Biochemist: The target is a pentapeptide repeat-containing protein from Oxynema.

Its sequence is: MNKILGVTTTLLSSLCFAVDAGYAVNPNHLQQLLATNECRYCDLSGADLTGVDLREADLIGTNLRKAILDEADLTDANLTGADLQSASAIAANLFSAKLTNANLTAVNFHQAILVSTDLTGADLTGAILTEVTGLEEVR

The starting nanobody, numbered sequentially along the chain like the target, is: EVQLVESGGGLVQAGGSLRLFCAASGFTVSDYLMAWLRQAPGKRREWVALIFSDGRTEYADSVKDRFTISRDNAKNTVSLQMNSLKPEDTAIYFCARLDLTGRDLWGQGTQVTVSS

Predicted complex (target, then binder):
């Protein structure tokens, strides 16, 4: 499945879909992510990635501040060192994702799947961890 | 030495049932988040069922209402009851002890094959 800026062509009705070009902070970086599943050190701040298929995405060091990742599939994604400060990740699937040393301050993880997620060194200050799956106890 | 050993896999017809067992040694299963996961040929590993230290359970949508995870603290085992099996359930099933670092402890897996 190609994730090109075809948010308009891969809308999630029954398949993976990409965010429409009507909301893109850096359209070149968003296009790169959707086309290649790789966006190391990109600027995706404020991007609407609701429900996007980002399985195995390479997002090392990516700026995702205030991005919307609600219902996104981030299974096996590499977010090492990424900055997600104040992002929304409601019901996101982070199964087996790597969030090593990520800035997760004030992220909304309500109902997210955090099974087998690597949170080593991540900053969860102010994060919302209500109803998450896969954590024994928040804190 | 910590160890997980799965058993109970086999060949079963669609619509049938199978029960998997996971024996743990070197730690107490009720102190940890325990899981069943599976990997079908050519597919990525996926989680199937969880049982938390406090006894709560969670299931992946694909198996909800058909599979039941449980544990027997006296025998230090975790089990997975699989009912209404479908060919899509064919996979190697793994028992795991999960933690926050993603450095899970895994068994070697047991094959489940569901024929149509």
């Amino acid at each position: 499945m190609n994730k090109i800026l075809g948010v308009t062509t891969t809308l999630l009705s029954s398949l993976c879909f990409a965010v429409d070009a009507g909301y893109a902070v850096n359209p070149n970086h968003l296009q790169q992510l959707l086309a290649t599943n790789e966006c190391r050190y990109c600027d995706l701040s404020g991007a609407d990635l609701t429900g996007v298929d980002l399985r195995e995405a390479d997002l090392i060091g990516t700026n995702l501040r205030k991005a919307i990742l609600d219902e996104a599939d981030l299974t096996d994604a590499n977010l090492t060192g990424a900055d997600l400060q104040s992002a929304s990740a409601i019901a996101a699937n982070l199964f087996s994702a790597k969030l090593t040393n990520a800035n997760l301050t004030a992220v909304n993880f309500h109902q997210a799947i955090l099974v087998s997620t690597d949170l080593t060194g991540a900053d969860l200050t102010g994060a919302i961890l209500t109803e998450v799956t896969g954590l024994e106890e928040v804190r | 030495e910590v160890q997980l050993v799965e058993s109970g896999g086999g060949l079963v017809q669609a619509g049938g049932s199978l029960r998997l067992f996971c024996a743990a040694s070197g730690f107490t299963v009720s102190d940890y988040l325990m899981a069943w996961l599976r990997q079908a040929p050519g597919k990525r590993r996926e989680w199937v069922a969880l049982i938390f230290s406090d006894g709560r359970t969670e299931y992946a949508d694909s198996v909800k209402d058909r599979f039941t995870i449980s544990r027997d603290n006296a025998k230090n085992t975790v089990s997975l009851q699989m009912n209404s099996l479908k060919p899509e359930d064919t996979a190697i099933y793994f028992c795991a002890r999960l933690d926050l670092t993603g450095r899970d402890l895994w068994g070697q897996g047991t094959q489940v094959t569901v024929s149509s």

Structural biologist: All the structures and binding effects here come from computation, not measurement.

Biochemist: What does L33D/T101A do to the nanobody?

Structural biologist: Predicted affinity falls. In the starting design, our reference, L33 in CDR1 grazes target G134 and E136, while T101 in CDR3 lightly touches target D118 and T120. The variant has no reliable pose, so its contacts are unknown. Aspartate may be repelled by E136, though the two mutations can't be judged separately.

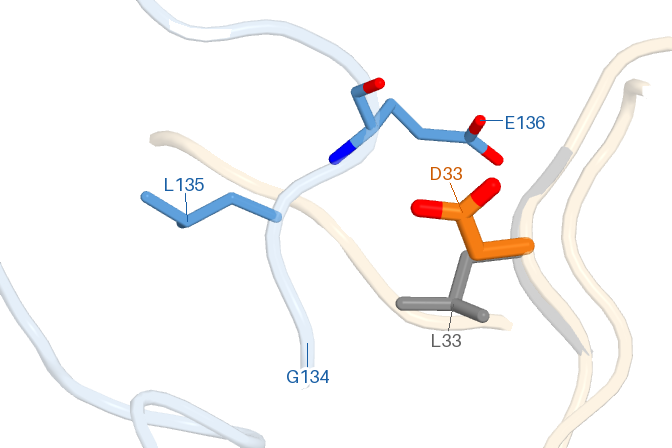
L33D overlaid on the reference pose near target G134, L135 and E136, with the old side chain gray, the new one orange and target residues blue. In every panel, a dashed line is a polar contact in that particular model; the text goes by what most predictions agree on, which may be fewer bonds.

Biochemist: And L33W/S53A?

Structural biologist: It is predicted to bind more weakly. The binder's S53, in CDR2, hydrogen-bonds to target E136 through both backbone and side chain. Alanine lacks that hydroxyl, and tryptophan adds bulk beside the same glutamate. Either could hurt, but the variant can't be placed with confidence.

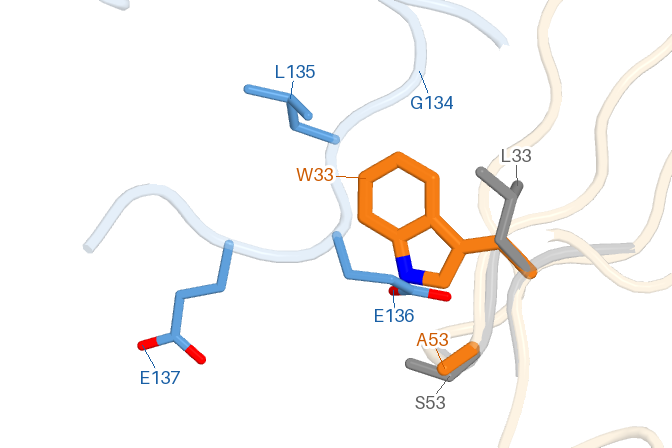
L33W/S53A overlaid on the reference pose, beside target G134 through E137.

Biochemist: How does L50F/L98E/T101G compare?

Structural biologist: It is inferior by the score. In the reference, L50 of CDR2 rests against target V115, and L98 of CDR3 brushes target V115 and S116. No dependable pose emerges, so I can only suggest that phenylalanine crowds the valine, glutamate puts charge near a nonpolar surface, or glycine loosens CDR3.

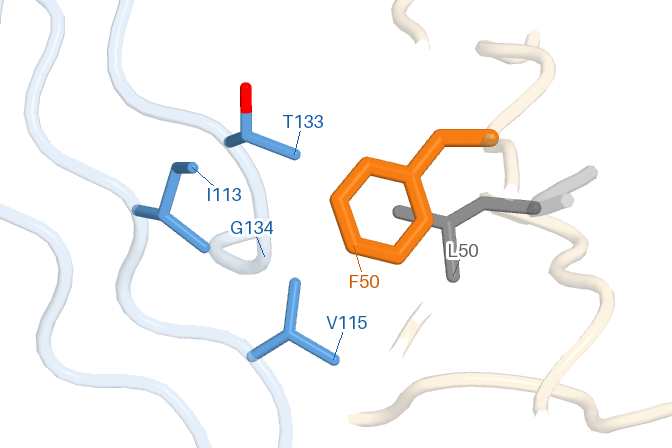
L50F with target I113, V115, T133 and G134.

Biochemist: What about L33H/G102T?

Structural biologist: That pair is computed to be unfavorable. Histidine puts a polar ring in place of the leucine near target E136. G102 in the binder's CDR3 only just reaches target D118, and a branched threonine could restrict a turn that glycine allows. The new arrangement is too uncertain to tell.

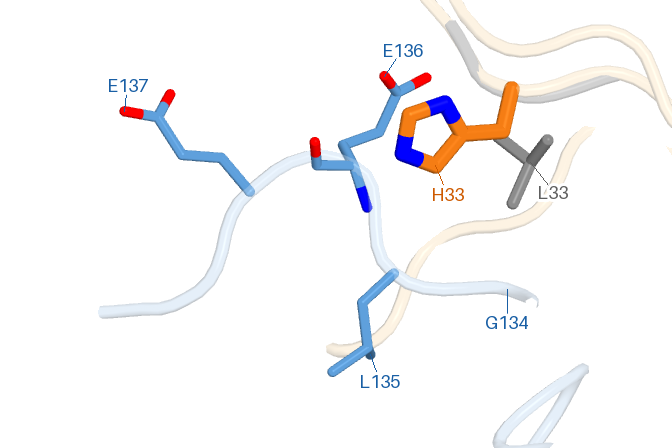
L33H overlaid on the reference pose, beside target G134 through E137.

Biochemist: What happens with L100Y/T101A?

Structural biologist: Predicted affinity rises, and this becomes the reference. In CDR3, Y100 keeps leucine's backbone-to-backbone hydrogen bond with target L119 and adds packing against target L119 and L135, plausibly because a broad ring can cover both leucines. A101 gains a backbone hydrogen bond to target T120, which threonine hardly touched. Elsewhere, binder R56 gains a salt bridge to target E137, while binder R44 loses one to target E56. Either mutation, or both, could be responsible.

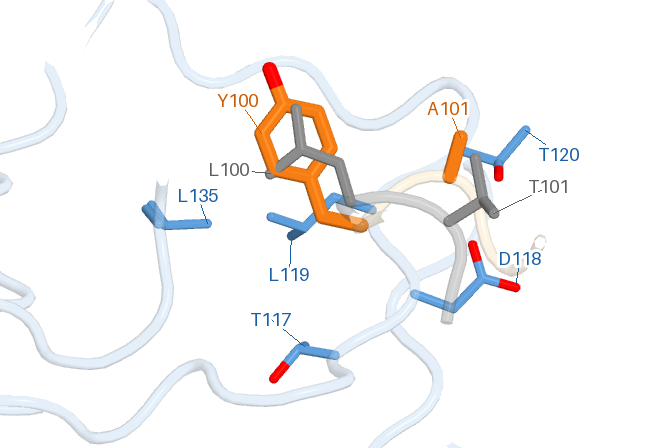
L100Y/T101A with target T117 through T120 and L135.

Biochemist: From there, how does Y32S/A101S/G102L fare?

Structural biologist: It is predicted to bind far more weakly, and its pose is unresolved. Y32 in CDR1 only skims target E136, but its ring may support the binder's own loop. Serine at 101 could in principle keep the backbone bond to target T120, although a bulky leucine next door might distort that stretch.

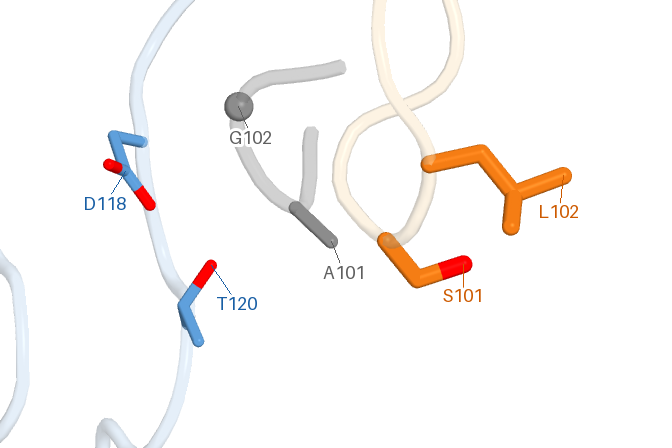
A101S/G102L beside target D118 and T120.

Biochemist: And L50N/G102K?

Structural biologist: Predicted affinity falls sharply. Asparagine offers a polar amide where leucine gave target V115 a hydrophobic partner. Lysine might seem suited to the nearby target D118, but there is no trustworthy pose to show a salt bridge, and giving up glycine may carry its own cost.

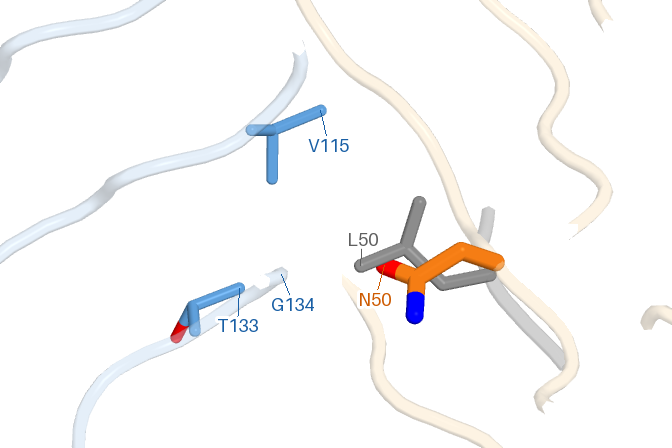
L50N with target V115, T133 and G134.

Biochemist: What comes of Y100W/G102T?

Structural biologist: It is computed to be strongly unfavorable. The reference's Y100 lies against target L119 and L135, and a larger indole may not fit there while preserving the backbone bond. G102T has also appeared in an earlier losing variant, so without a credible pose I can't single out tryptophan.

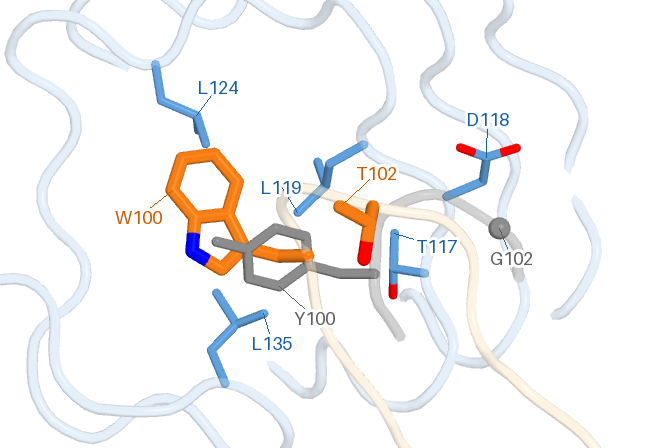
Y100W/G102T with target D118, L119, L124 and L135.

Biochemist: How about Y32Q/Y100T?

Structural biologist: By the score, it is far inferior. The binder gives up two rings, one at the edge of the interface near target E136 and one against the target's leucines. Threonine is probably too short to replace that packing, though the prediction leaves the new contacts unsettled.

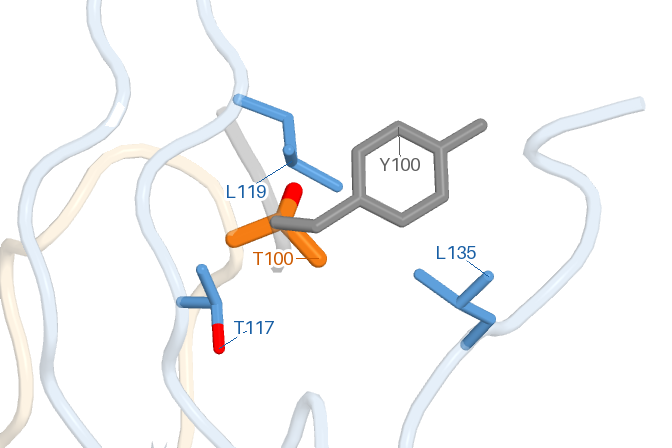
Y100T with target T117, L119 and L135.

Biochemist: What is the effect of F52M/L98F?

Structural biologist: A large fall in predicted affinity. F52 in CDR2 lies along target G134, L135 and E136, and flexible methionine may cover that loop less well than a flat ring. Phenylalanine at 98 could meanwhile crowd the space near target V115 and S116. Both are guesses, since the variant has no convincing placement.

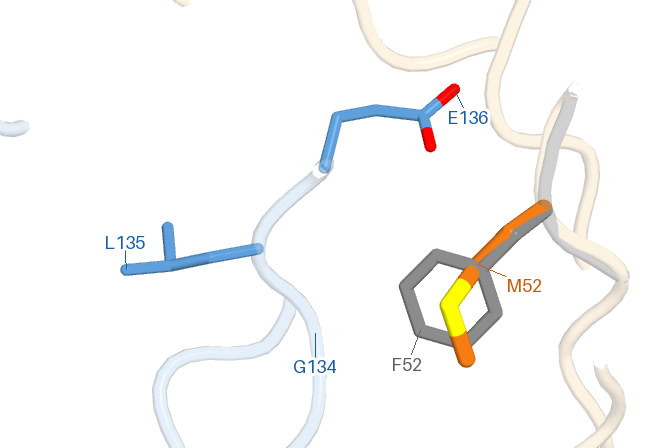
F52M overlaid on the reference pose, beside target G134, L135 and E136.

Biochemist: And L33I/F52Y/E58R?

Structural biologist: It is predicted to bind more tightly and becomes the reference. Y52 still packs against target L135 and E136 and now hydrogen-bonds to the backbone of G134, presumably through its added hydroxyl. I33 contacts target L135 and E136, whereas L33 in the outgoing reference contacts G134 and E136, with a backbone bond to the latter.

In CDR2, R58 leans on target T133 just as glutamate did, and its positive charge may suit this acidic target. In the binder's framework, R44 regains its salt bridge to target E56, and R45 hydrogen-bonds to target S96. The credit belongs to the three mutations as a set.

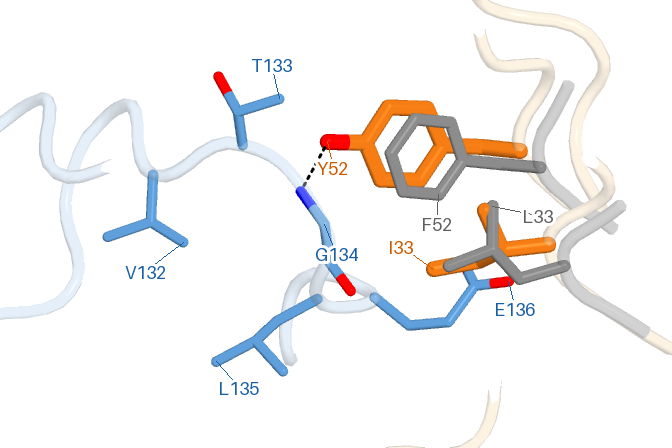
L33I/F52Y along target V132 through E136.

Biochemist: What does I33K/R58Y/L98Y give?

Structural biologist: A variant predicted to bind much more weakly. Lysine could in theory pair with target E136, but it replaces a compact hydrophobic contact with L135 and E136. The tyrosines bring rigid rings near target T133 and V115, perhaps too much bulk. No pose is firm enough to distinguish these possibilities.

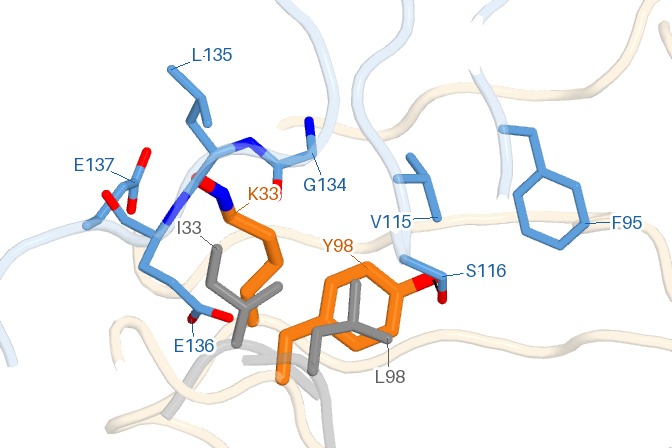
I33K/L98Y with target F95, V115, S116, L135 and E136.

Biochemist: How does L50S/Y52F do?

Structural biologist: It is far inferior by the score, with no clear binding geometry. Phenylalanine removes the hydroxyl that apparently bonds to target G134, and serine is small and polar for a partner to target V115. Since earlier references accommodate F52, I suspect L50S more, but this pair doesn't isolate it.

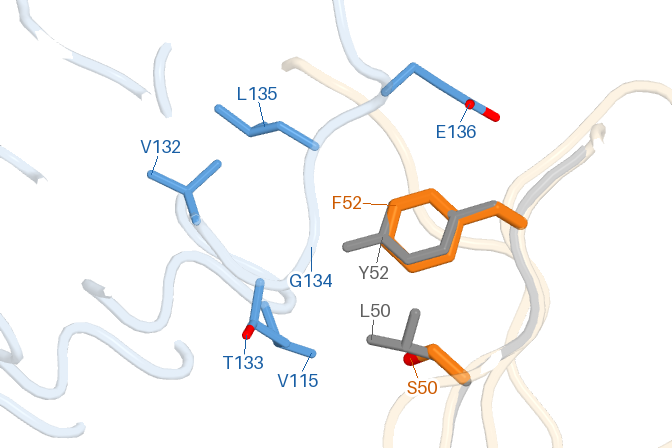
L50S/Y52F overlaid on the reference pose, near target V115 and V132 through E136.

Biochemist: And I33Y/G102Y?

Structural biologist: Predicted affinity falls steeply. The reference's I33 nestles against target L135 and E136, while G102 sits just within reach of target T117 and D118. There may be no room for an aromatic ring at one or both sites, although where the rings would settle is uncertain.

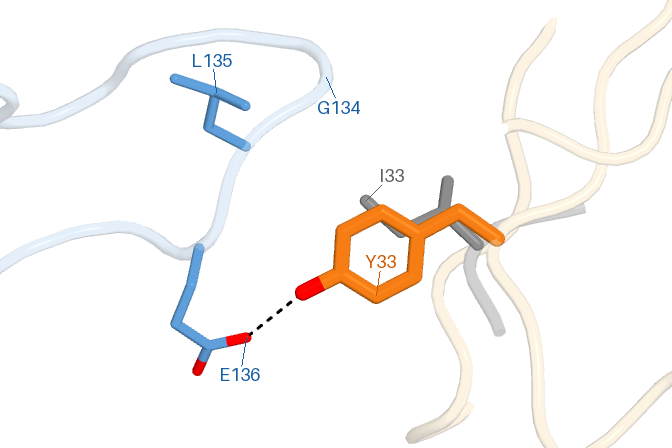
I33Y beside target G134, L135 and E136.

Biochemist: What about Y32N/R58I/Y100S?

Structural biologist: The combination is computed to be highly unfavorable. N32 loses tyrosine's faint contact with target E136, yet I58 still packs against target T133, and S100 retains the backbone bond with target L119. Those small differences don't explain so large a drop. Evidently, keeping the backbone bond is not enough.

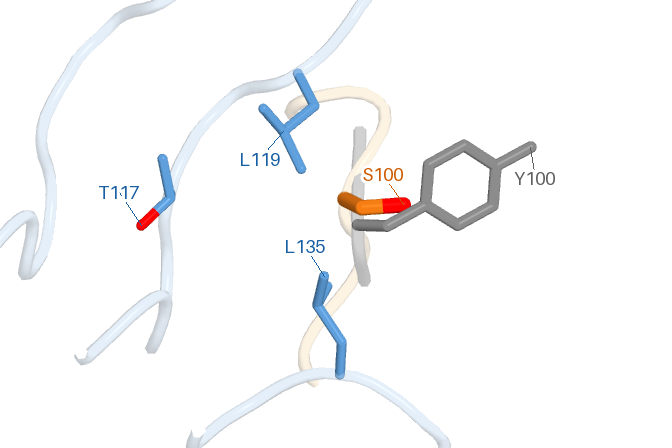
Y100S with target T117, L119 and L135.

Biochemist: What happens with D99A/R103E?

Structural biologist: It is superior by the score and takes over as the reference. Neither CDR3 position does much directly: 99 grazes target T117 before and after, and 103 has no persistent target contact in either form. Their neighbors change, however. Y100 packs against target L119 again, A101 trades its backbone bond to target T120 for packing, and G102 gains a backbone bond to target D118. I infer that the pair helps the loop settle differently.

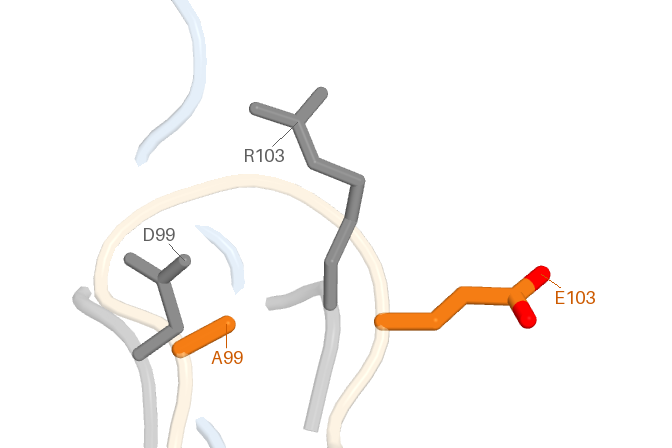
D99A/R103E, with no target residue close enough to be drawn.

Biochemist: And I33R/S53K?

Structural biologist: It is predicted to bind far more weakly. Both new side chains touch target E136, but neither forms a salt bridge. R33 gains a hydrogen bond to the backbone of target G134 while losing isoleucine's packing against L135, and K53 loses serine's hydrogen bonds to E136. Binder D54 also ends up near the like-charged E136, and binder L50 parts from target V115. The long side chains seem to disrupt a close fit.

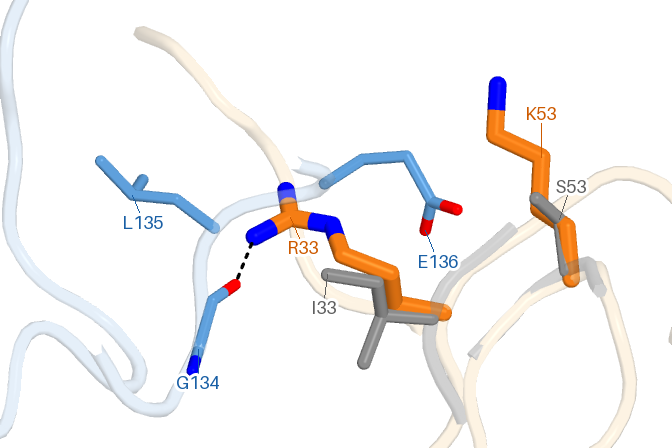
I33R/S53K beside target G134, L135 and E136.

Biochemist: Which design is best overall?

Structural biologist: The one carrying L33I/F52Y/E58R/D99A/L100Y/T101A/R103E. It is predicted to bind far more tightly than the start, with moderate confidence in the modelled interface.

Its sequence is: EVQLVESGGGLVQAGGSLRLFCAASGFTVSDYIMAWLRQAPGKRREWVALIYSDGRTRYADSVKDRFTISRDNAKNTVSLQMNSLKPEDTAIYFCARLAYAGEDLWGQGTQVTVSS

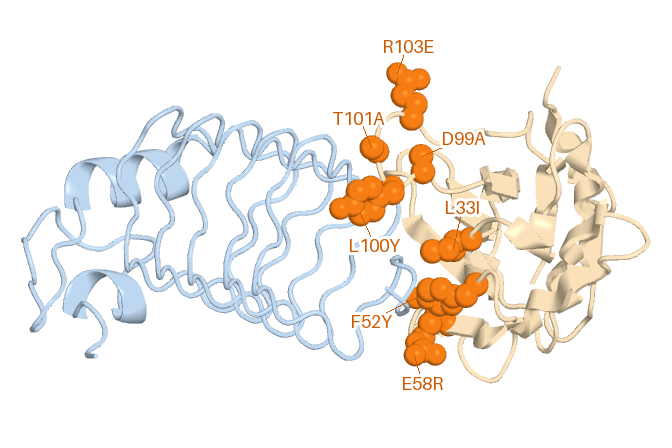
The whole final complex, with the target pale blue, the binder pale orange and side chains that differ from the start as orange spheres.

Biochemist: So what does this target want from a binder?

Structural biologist: The predictions favor hydrophobic packing against its loops, bordered by well-placed polar contacts. In the binder's framework, L37 and W47 cover target F95, with W47 extending to I113, V115 and T133, while R44 forms salt bridges to target E56 and D76. Among the CDR positions, they favor medium aliphatic side chains at 50, against target V115, and at 33, against target G134 through E136. Tyrosine at 52 and serine at 53 supply hydrogen bonds to that same stretch, and R58 rests on target T133.

In CDR3, they favor tyrosine at 100 against target L119 and L135, followed by small residues at 101 and 102. That segment bonds through its backbone to target D118, L119 and T120, while binder D104 hydrogen-bonds to target S116. Positions 99 and 103 appear to matter indirectly.

They disfavor charged or aromatic residues at 33, polar or aromatic ones at 50, and replacing Y32, S53, L98, Y100 or G102. Every variant combines mutations, so these are patterns rather than isolated effects, but they suggest preserving fit and hydrogen bonds ahead of simply placing positive charge beside the target's acids.